# Shaping a minibinder against a Morganellaceae epimerase/dehydratase family protein

Target sequence: MGKKRILVLGANSYIGQNLLPALIKQGHMITAATRQLDWARAQNWPNTQCCYVDLRAAKTLNNIMTNIDIVYFLVHSMSANNNLIEQECLAALNVKNVLKHSQVKQVIYLSALQNHCCHSQHLMARKLTGEILRESKIPLT

Starting binder, 63 residues: GDYDEDIIPLTIEAFRYDEGGTFRSTTVEKEYTKEEFDEKIKEIAELIADAFLILEEEEEEEQ

Backbone model:
Amino acid sequence: MGKKRILVLGANSYIGQNLLPALIKQGHMITAATRQLDWARAQNWPNTQCCYVDLRAAKTLNNIMTNIDIVYFLVHSMSANNNLIEQECLAALNVKNVLKHSQVKQVIYLSALQNHCCHSQHLMARKLTGEILRESKIPLT
Amino acid sequence: GDYDEDIIPLTIEAFRYDEGGTFRSTTVEKEYTKEEFDEKIKEIAELIADAFLILEEEEEEEQ
Repeated sequence: MGKKRILVLGANSYIGQNLLPALIKQGHMITAATRQLDWARAQNWPNTQCCYVDLRAAKTLNNIMTNIDIVYFLVHSMSANNNLIEQECLAALNVKNVLKHSQVKQVIYLSALQNHCCHSQHLMARKLTGEILRESKIPLT
Repeated sequence: GDYDEDIIPLTIEAFRYDEGGTFRSTTVEKEYTKEEFDEKIKEIAELIADAFLILEEEEEEEQ
């Protein structure tokens, strides 16, 4: 099994907190991206670089996909409000822009709707995010 | 259909990109109760951690 360089977007999410140990156990090189950088560093994950990323702030994504093979996109960590779809689409578009110029071969997009989150707005945001990521490297001709 | 508040739908979408931008995708959907999700969270995380390998193996078999 070849070692990969893996970026996890949303490392501090419930799934992300459990995913990081599993990926490390497999021997991969990890970049854990989160808004809670101090918390991430306190985890002392081996073979892991921690980075501050806010998906709604495009400048925080600069260079994060340099030499990355695989990206895990964990969407469900975003706060819900009246403009949920716009915020999630912005996040997805910011990620698409970085993916377009990267050498990333695969994106794993995860969605888990927990508790009171199963609303039509959350389902639409999930669908639109998937569509955006799906189109991230389609050539313009 | 009405959605049960105790059901957590988990969707895993894998997007693979080839040279020149050719694109393939696979989607896995699973449903858990909240109790199952919490009880099995480590098993679920391991499944997710393996997802890119499983999808790569499927592609190789197609060739």

The target was an NAD-dependent epimerase/dehydratase family protein from Morganellaceae, or possibly one domain of it. The binder's first strand paired with the target backbone from Lys105 to Ser111, beside the target helix carrying Arg126 and Arg134. The binder's helix ran along target Tyr14 to Gln26 and covered a hydrophobic patch that included target Leu19, Ile70, Tyr72 and Leu110.

No experiments stand behind these structures or binding outcomes; all are predictions. Each design was made from the best one so far, the incumbent. Target residues are labelled as such, and all others belong to the binder.

## The helix and its surroundings

Design 1 combined p.Phe37Ala and p.Glu46Asn. Phe37 had rested against target Tyr14 and Ile15, and Glu46 had formed a salt bridge with target Lys25. The variant was predicted to bind less tightly than the incumbent. Ala37 made no lasting contact and Asn46 only grazed target Ala22, so the lost aromatic packing, the lost charge pair or both probably mattered.

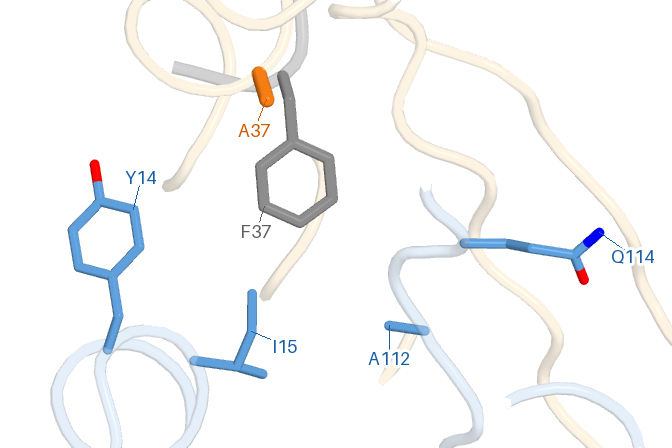
The p.Phe37Ala site, with the old side chain gray, the new one orange, and target Tyr14, Ile15, Ala112 and Gln114 blue. Each close-up shows one of several predicted models, with close polar atoms joined by dashes; the text follows the consensus of the predictions, so the two can differ.

Design 2 paired p.Glu5Ile, at a loop position with no stable partner, with p.Asp50Phe, where aspartate had hydrogen-bonded to target Gln26. The predicted advantage went to the incumbent. Ile5 remained unengaged, and Phe50 lay against target Gln26, whose polar amide may prefer a hydrogen-bonding partner.

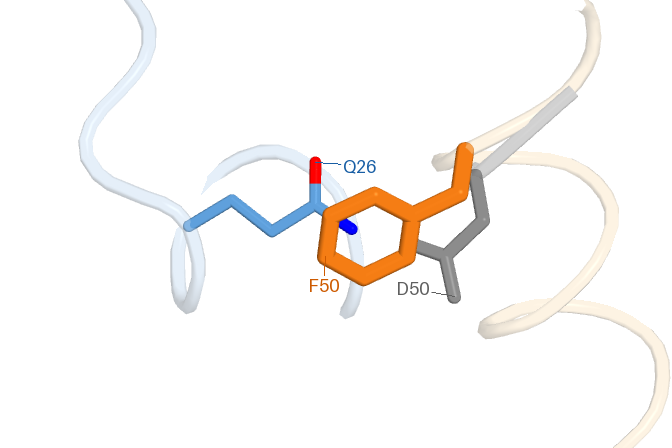
The p.Asp50Phe site beside target Gln26.

Design 3 carried p.Phe23Trp, p.Lys34Ser and p.Ala45Trp. Phe23 had touched target Arg134, Ala45 had touched target Asn18, and Lys34 had been free. In the model, these mutations greatly impaired binding. Trp23 shifted to target Lys137, Ser34 brushed target His116, and Trp45 reached target Tyr14, Ile15, Asn18 and Leu113. Phe15 and Tyr17 lost contacts, suggesting that the added bulk displaced the strand.

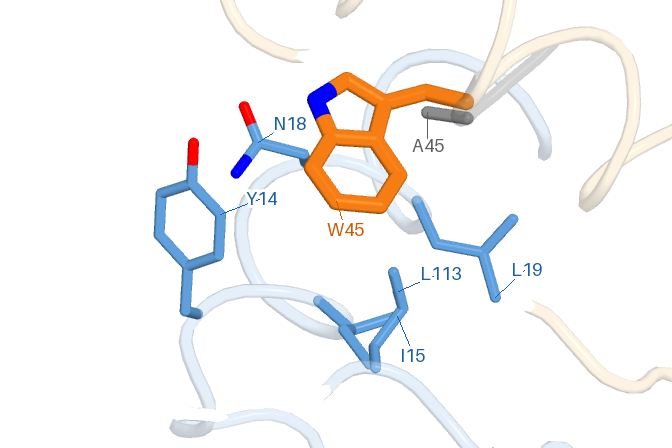
The p.Ala45Trp site among target Tyr14, Ile15, Asn18 and Leu113.

## The paired strand and the helix beside it

Design 4 joined p.Thr11Ala to p.Glu56Arg. Thr11 had shared a backbone hydrogen bond with target Ser111, and Glu56 a salt bridge with target Lys4. Predicted binding was far weaker than the incumbent's, and the binder could not be placed reliably. Alanine favors strands less than threonine does, and arginine could repel the lysine, but neither cause was isolated.

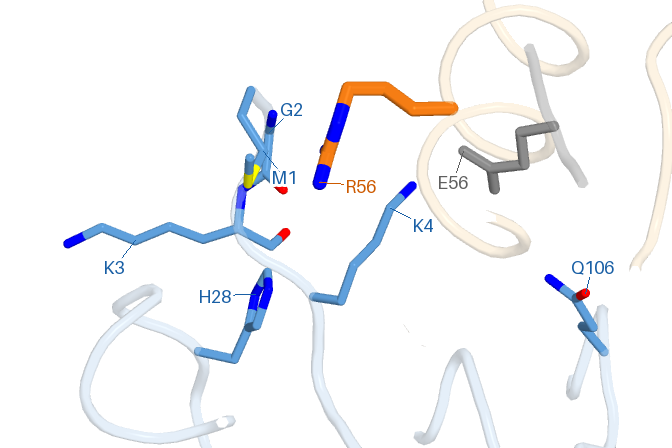
The p.Glu56Arg site, overlaid on the earlier design's pose, near target Lys4, His28 and Gln106.

Design 5 introduced p.Tyr3Phe and p.Glu5Asp at unengaged loop positions, along with p.Tyr17His. Tyr17 had hydrogen-bonded to target Lys105, Leu133 and Ser136 and leaned on target Val107 and Lys137. The prediction was roughly a tie, so the incumbent stayed. His17 settled on target Lys137 and Ile138, Asp5 engaged target Asn115, and Phe3 grazed target His119. Gains may have offset losses.

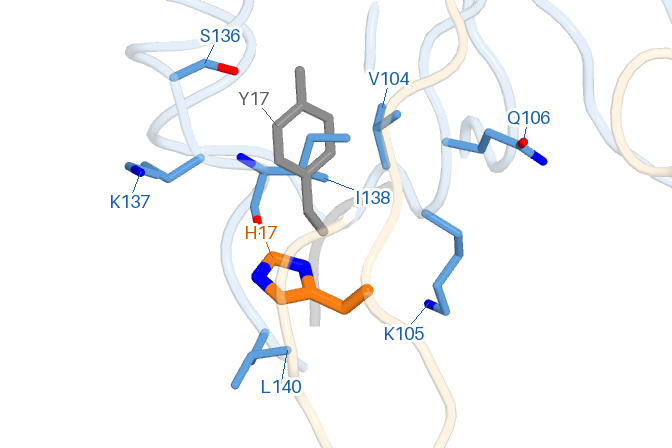
The p.Tyr17His site with target Lys105, Ser136, Lys137 and Ile138.

Design 6 combined p.Thr11Asn, p.Phe37Asn and p.Glu56Ala. The old residues had contacted, respectively, target Ser111, target Tyr14 and Ile15, and target Lys4. Modelled binding suffered greatly. Asn11 kept its backbone pairing and added hydrogen bonds to target Ser111, but the aromatic packing and salt bridge disappeared. The extra polar contacts apparently could not compensate, and asparagine itself may suit a strand poorly.

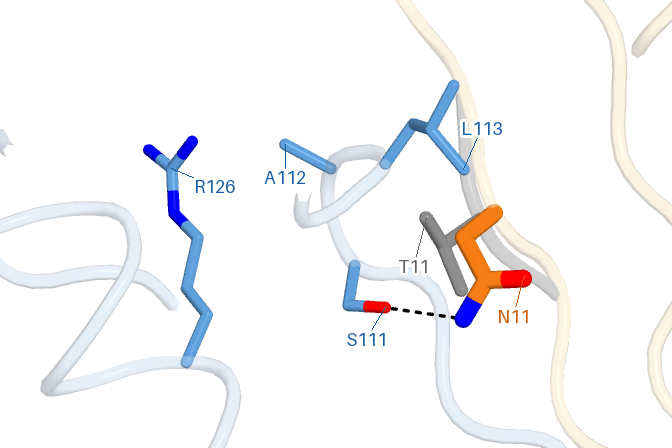
The p.Thr11Asn site with target Ser111, Ala112, Leu113 and Arg126.

Design 7 carried p.Ala14Tyr, p.Ser25Gln and p.Ile48Val. Ala14 had skimmed target Gln106 to Ile108, Ser25 had grazed target Arg134, and Ile48 had nestled against target Leu19, Tyr72 and Leu110. The variant was predicted to bind less tightly than the incumbent. The new tyrosine met target Ile108, Gln25 hydrogen-bonded to target Arg134, and Val48 kept the same partners. Valine may have filled the space less well, and Tyr17 also lost its backbone bond to target Lys105.

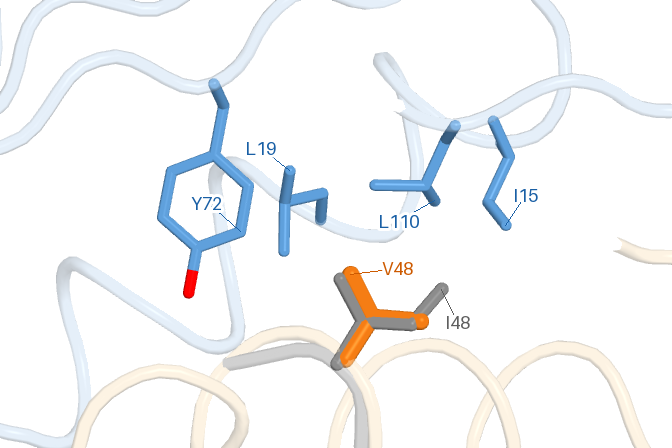
The p.Ile48Val site against target Ile15, Leu19, Tyr72 and Leu110.

Design 8 paired p.Pro9Asp with p.Phe15Tyr. Pro9 had rested on target Leu113, and Phe15 on target Val107, Gly130, Leu133 and Arg134. The predicted advantage went to the variant, which became the incumbent with both mutations. Asp9 formed a backbone hydrogen bond with target Leu113 and a salt bridge with target Arg126, while Ile7 paired with target Asn115. Tyr15 traded target Gly130 for target Tyr109. Proline lacks a backbone NH, so replacing it plausibly extended the strand pairing, although the tyrosine may also have contributed.

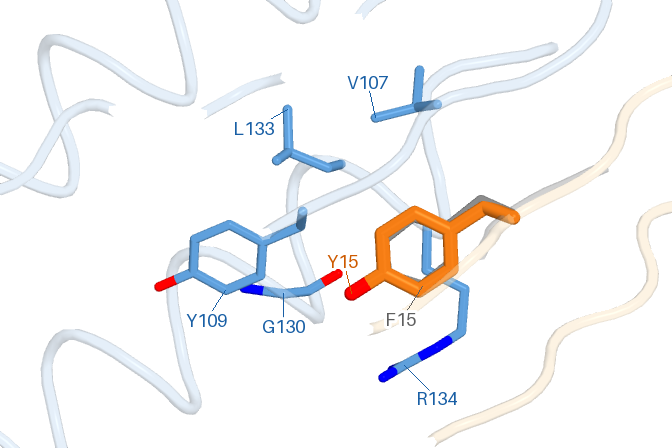
The p.Phe15Tyr site with target Val107, Tyr109, Gly130, Leu133 and Arg134.

## The hydrophobic patch and the adjoining strand

Design 9 introduced p.Glu5Ala, p.Phe52Ile and p.Leu53Phe. Phe52 had contacted target Lys4, His28, Ile70 and Ile108, whereas Glu5 and Leu53 had only brushed target Asn115 and Met1, respectively. Modelled binding was essentially unaffected, and the incumbent stayed. Ala5 remained marginal and Phe53 found no partner. Ile52 covered target His28, Ile70 and Tyr72, suggesting that a nonaromatic hydrophobic residue could serve here.

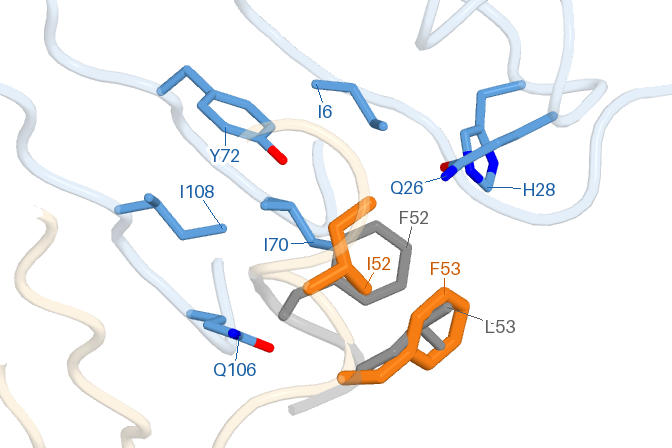
The p.Phe52Ile and p.Leu53Phe sites with target Gln26, His28, Ile70, Tyr72 and Ile108.

Design 10 combined p.Tyr17Thr and p.Phe52Pro. Tyr17 had engaged target Lys105, Leu133, Ser136 and Lys137, and Phe52 the patch around target Ile70. The variant was predicted to bind far less tightly than the incumbent. Thr17 retained backbone pairing with target Lys105, while Pro52 no longer reached target Lys4 or His28. Proline disrupts helices, which made it the likelier cause.

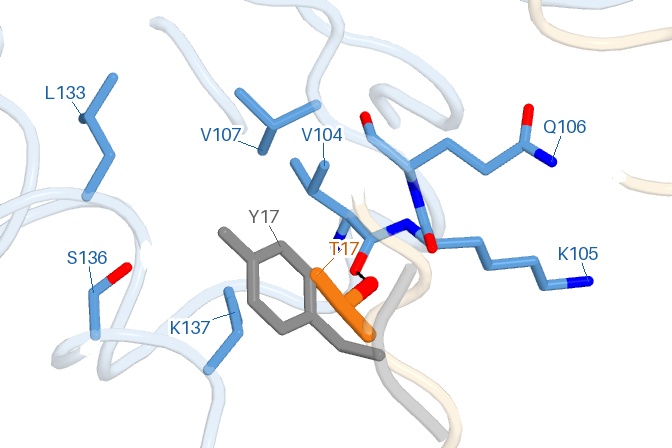
The p.Tyr17Thr site with target Val104, Lys105, Ser136 and Lys137.

Design 11 tried p.Tyr17Thr with p.Thr11Ile. Tyr17 had the partners just described, and Thr11 had paired with target Ser111 and touched target Arg126. The incumbent held a large predicted advantage. No dependable pose emerged, so contacts could not explain the result. Isoleucine shares threonine's branching but lacks its hydroxyl, hinting that strand preference alone was insufficient.

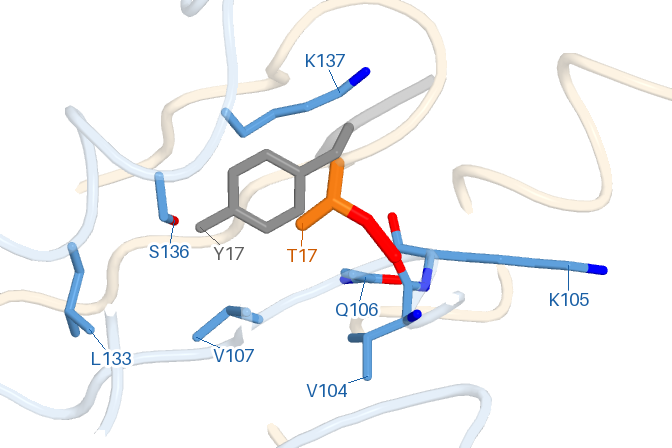
The p.Tyr17Thr site with target Lys105, Val107, Leu133 and Lys137.

Design 12 carried p.Ile48Phe and p.Leu53Ile. Ile48 had sat against target Leu19, Tyr72 and Leu110, while Leu53 had grazed target Met1. In the model, the pair impaired binding. Ile53 skimmed target Gln26, and Phe48 packed only against target Leu110, though its backbone still bonded to target Tyr72. Together with the valine design, this suggested a space shaped for isoleucine.

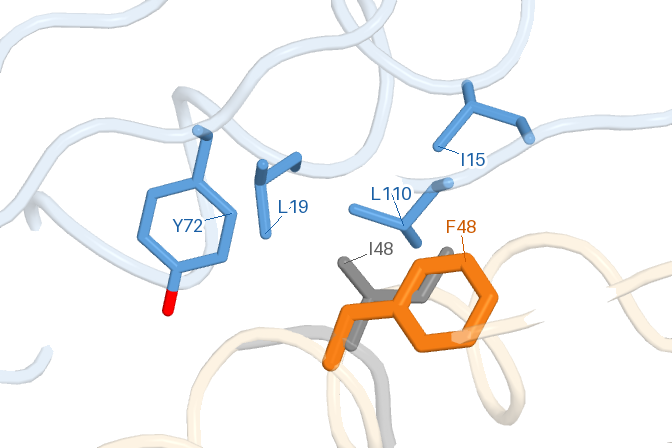
The p.Ile48Phe site against target Ile15, Leu19, Tyr72 and Leu110.

Design 13 joined p.Leu10Ser to p.Ile41Val. Leu10 had lightly touched target Ile15 and Leu110 to Ala112, and Ile41 had leaned on target Tyr14 and Asn18. Predicted binding fell far below the incumbent's, with no trustworthy placement. Both mutations removed hydrophobic bulk, perhaps loosening the support between strand and helix.

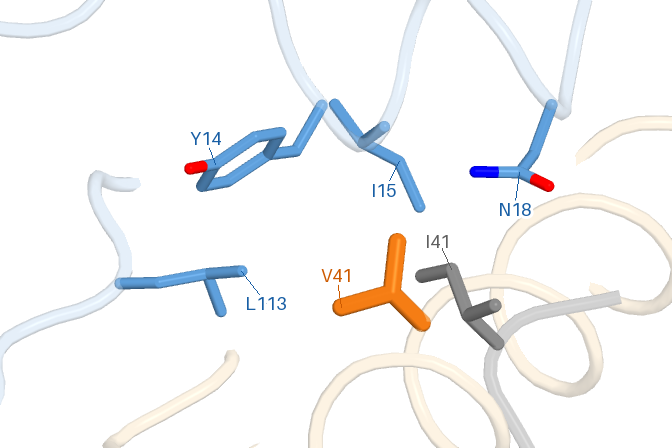
The p.Ile41Val site with target Tyr14, Ile15, Asn18 and Leu113.

## Side chains along the strand

Design 14 paired p.Thr11Ile with p.Tyr17Ile, at positions whose backbones had bonded to target Ser111 and Lys105, respectively. The prediction strongly favored the incumbent and left the pose uncertain. Every design replacing Thr11 had fared badly, which implicated that position, although it was never changed alone.

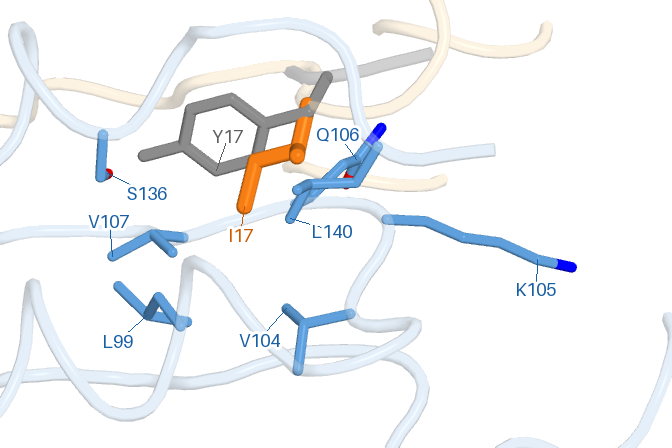
The p.Tyr17Ile site with target Val104, Lys105, Val107 and Ser136.

Design 15 combined p.Glu13Asp, p.Ala14Ile and p.Tyr17Thr. Glu13 had paired with target Tyr109 and formed a salt bridge with target Arg134. Ala14 had grazed target Val107 and Ile108, and Tyr17 had hydrogen-bonded to target Lys105, Leu133 and Ser136. Modelled binding improved, and all three mutations passed into the new incumbent.

Asp13 switched the salt bridge to target Arg126, and Ile14 packed against target Gln106 and Ile108. Thr17 kept target Lys105 and Lys137 as partners while giving up target Leu133 and Ser136. The added packing and strand-favoring side chains may have helped, but none was isolated. Threonine's presence here suggested that its companion mutations drove the losses in designs 10 and 11.

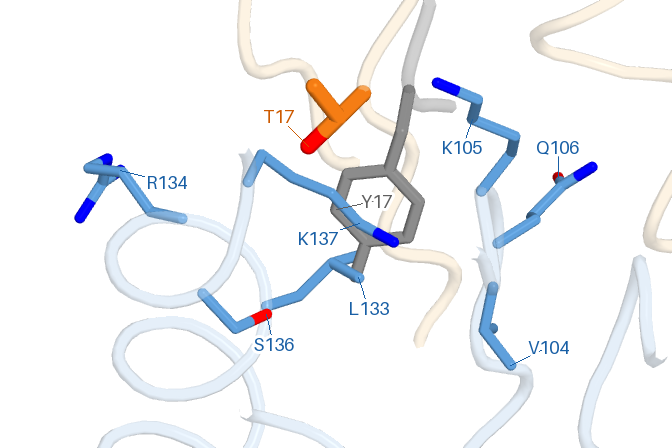
The p.Tyr17Thr site with target Lys105, Leu133, Arg134, Ser136 and Lys137.

## The start of the strand and the C-terminal helix turns

Design 16 introduced p.Asp9Met, p.Asp50Ser and p.Leu55Asn. Asp9 had paired with target Leu113, Asp50 had hydrogen-bonded to target Gln26, and Leu55 had brushed target Gln106. The variant was predicted to bind less tightly than the incumbent. Met9 and Ser50 preserved those bonds, but Asn55 disengaged and Glu56 lost its salt bridge to target Lys4. Removing two acids near a basic surface may also have hurt.

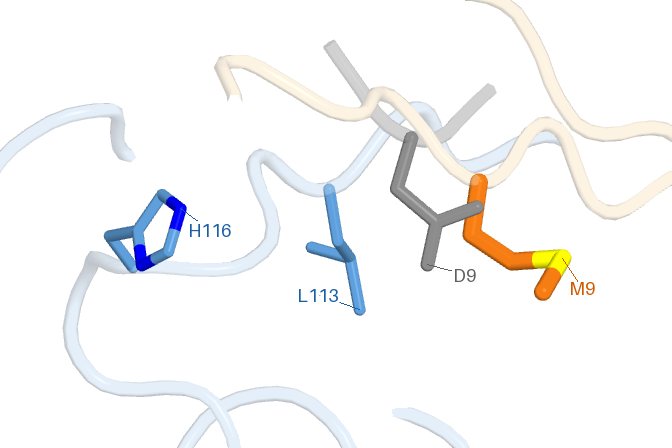
The p.Asp9Met site beside target Leu113 and His116.

Design 17 carried p.Leu53Glu and p.Leu55Ala. Leu53 had lacked a stable partner, and Leu55 had only skimmed target Gln106. The predicted advantage lay with the incumbent. Glu53 touched target Met1 and Ala55 still skimmed target Gln106, so the contacts did not explain the decline.

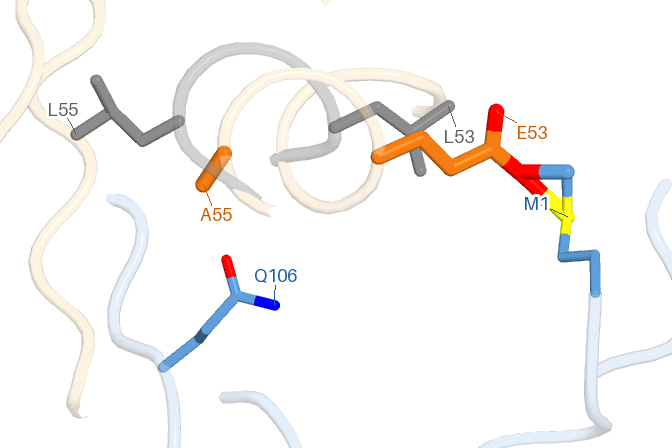
The p.Leu53Glu and p.Leu55Ala sites with target Met1 and Gln106.

Design 18 paired p.Ile7Pro with p.Phe52Pro. Ile7 had shared a backbone bond with target Asn115, and Phe52 had covered target Lys4, His28, Ile70 and Ile108. Modelled binding was severely impaired, and no reliable pose remained. The prolines probably disturbed backbone hydrogen bonding in the strand, the helix or both.

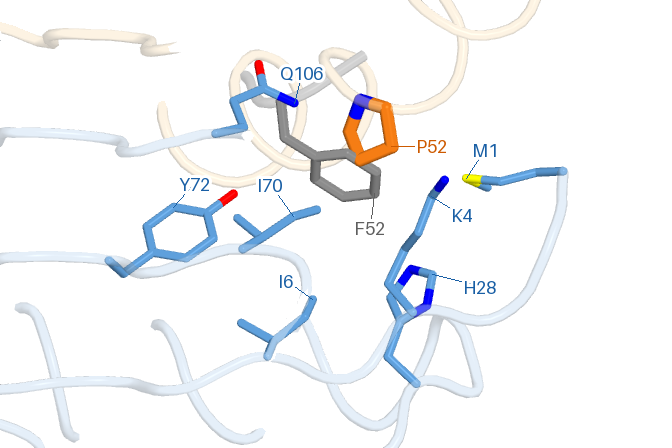
The p.Phe52Pro site, overlaid on the earlier design's pose, near target Lys4, His28, Ile70 and Tyr72.

## The whole interface

Design 15 was the best overall and was predicted to bind more tightly than the start, with a confidently modelled interface. It carried p.Pro9Asp, p.Glu13Asp, p.Ala14Ile, p.Phe15Tyr and p.Tyr17Thr.

Final binder: GDYDEDIIDLTIDIYRTDEGGTFRSTTVEKEYTKEEFDEKIKEIAELIADAFLILEEEEEEEQ

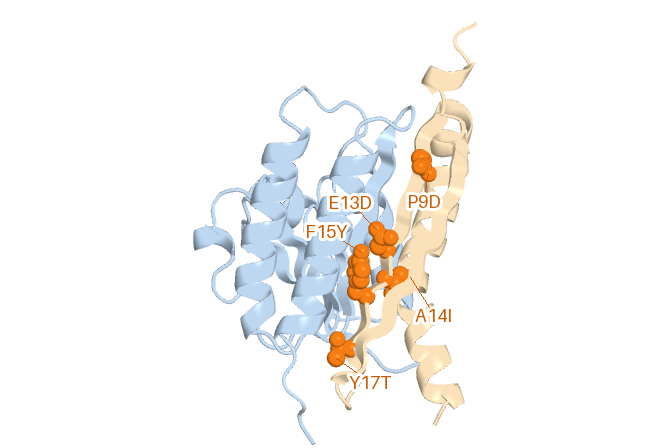
The final complex, with the target pale blue, the binder pale orange, and side chains differing from the start as orange spheres.

The predictions favored a long paired strand, with binder positions 7, 9, 11, 13, 15 and 17 bonding to the target backbone from Asn115 to Lys105. Because mutations always came in groups, the side-chain preferences remained inferences. They pointed to threonine at 11, acids at 9 and 13 near target Arg126, a branched hydrophobic residue at 14 and an aromatic ring at 15. Position 17 did not require tyrosine.

On the helix, the predictions favored keeping hydrophobic Phe37, Ile41 and Ile48, a small residue at 45, and phenylalanine or isoleucine at 52. Around these, Asp38, Glu46, Asp50 and Glu56 supplied polar partners for target Tyr14, Lys25, Gln26 and Lys4, respectively. The predictions argued against proline in the paired strand or at 52, larger aromatic residues at 45 or 48, and stripping away the hydrophobic packing or its acidic rim.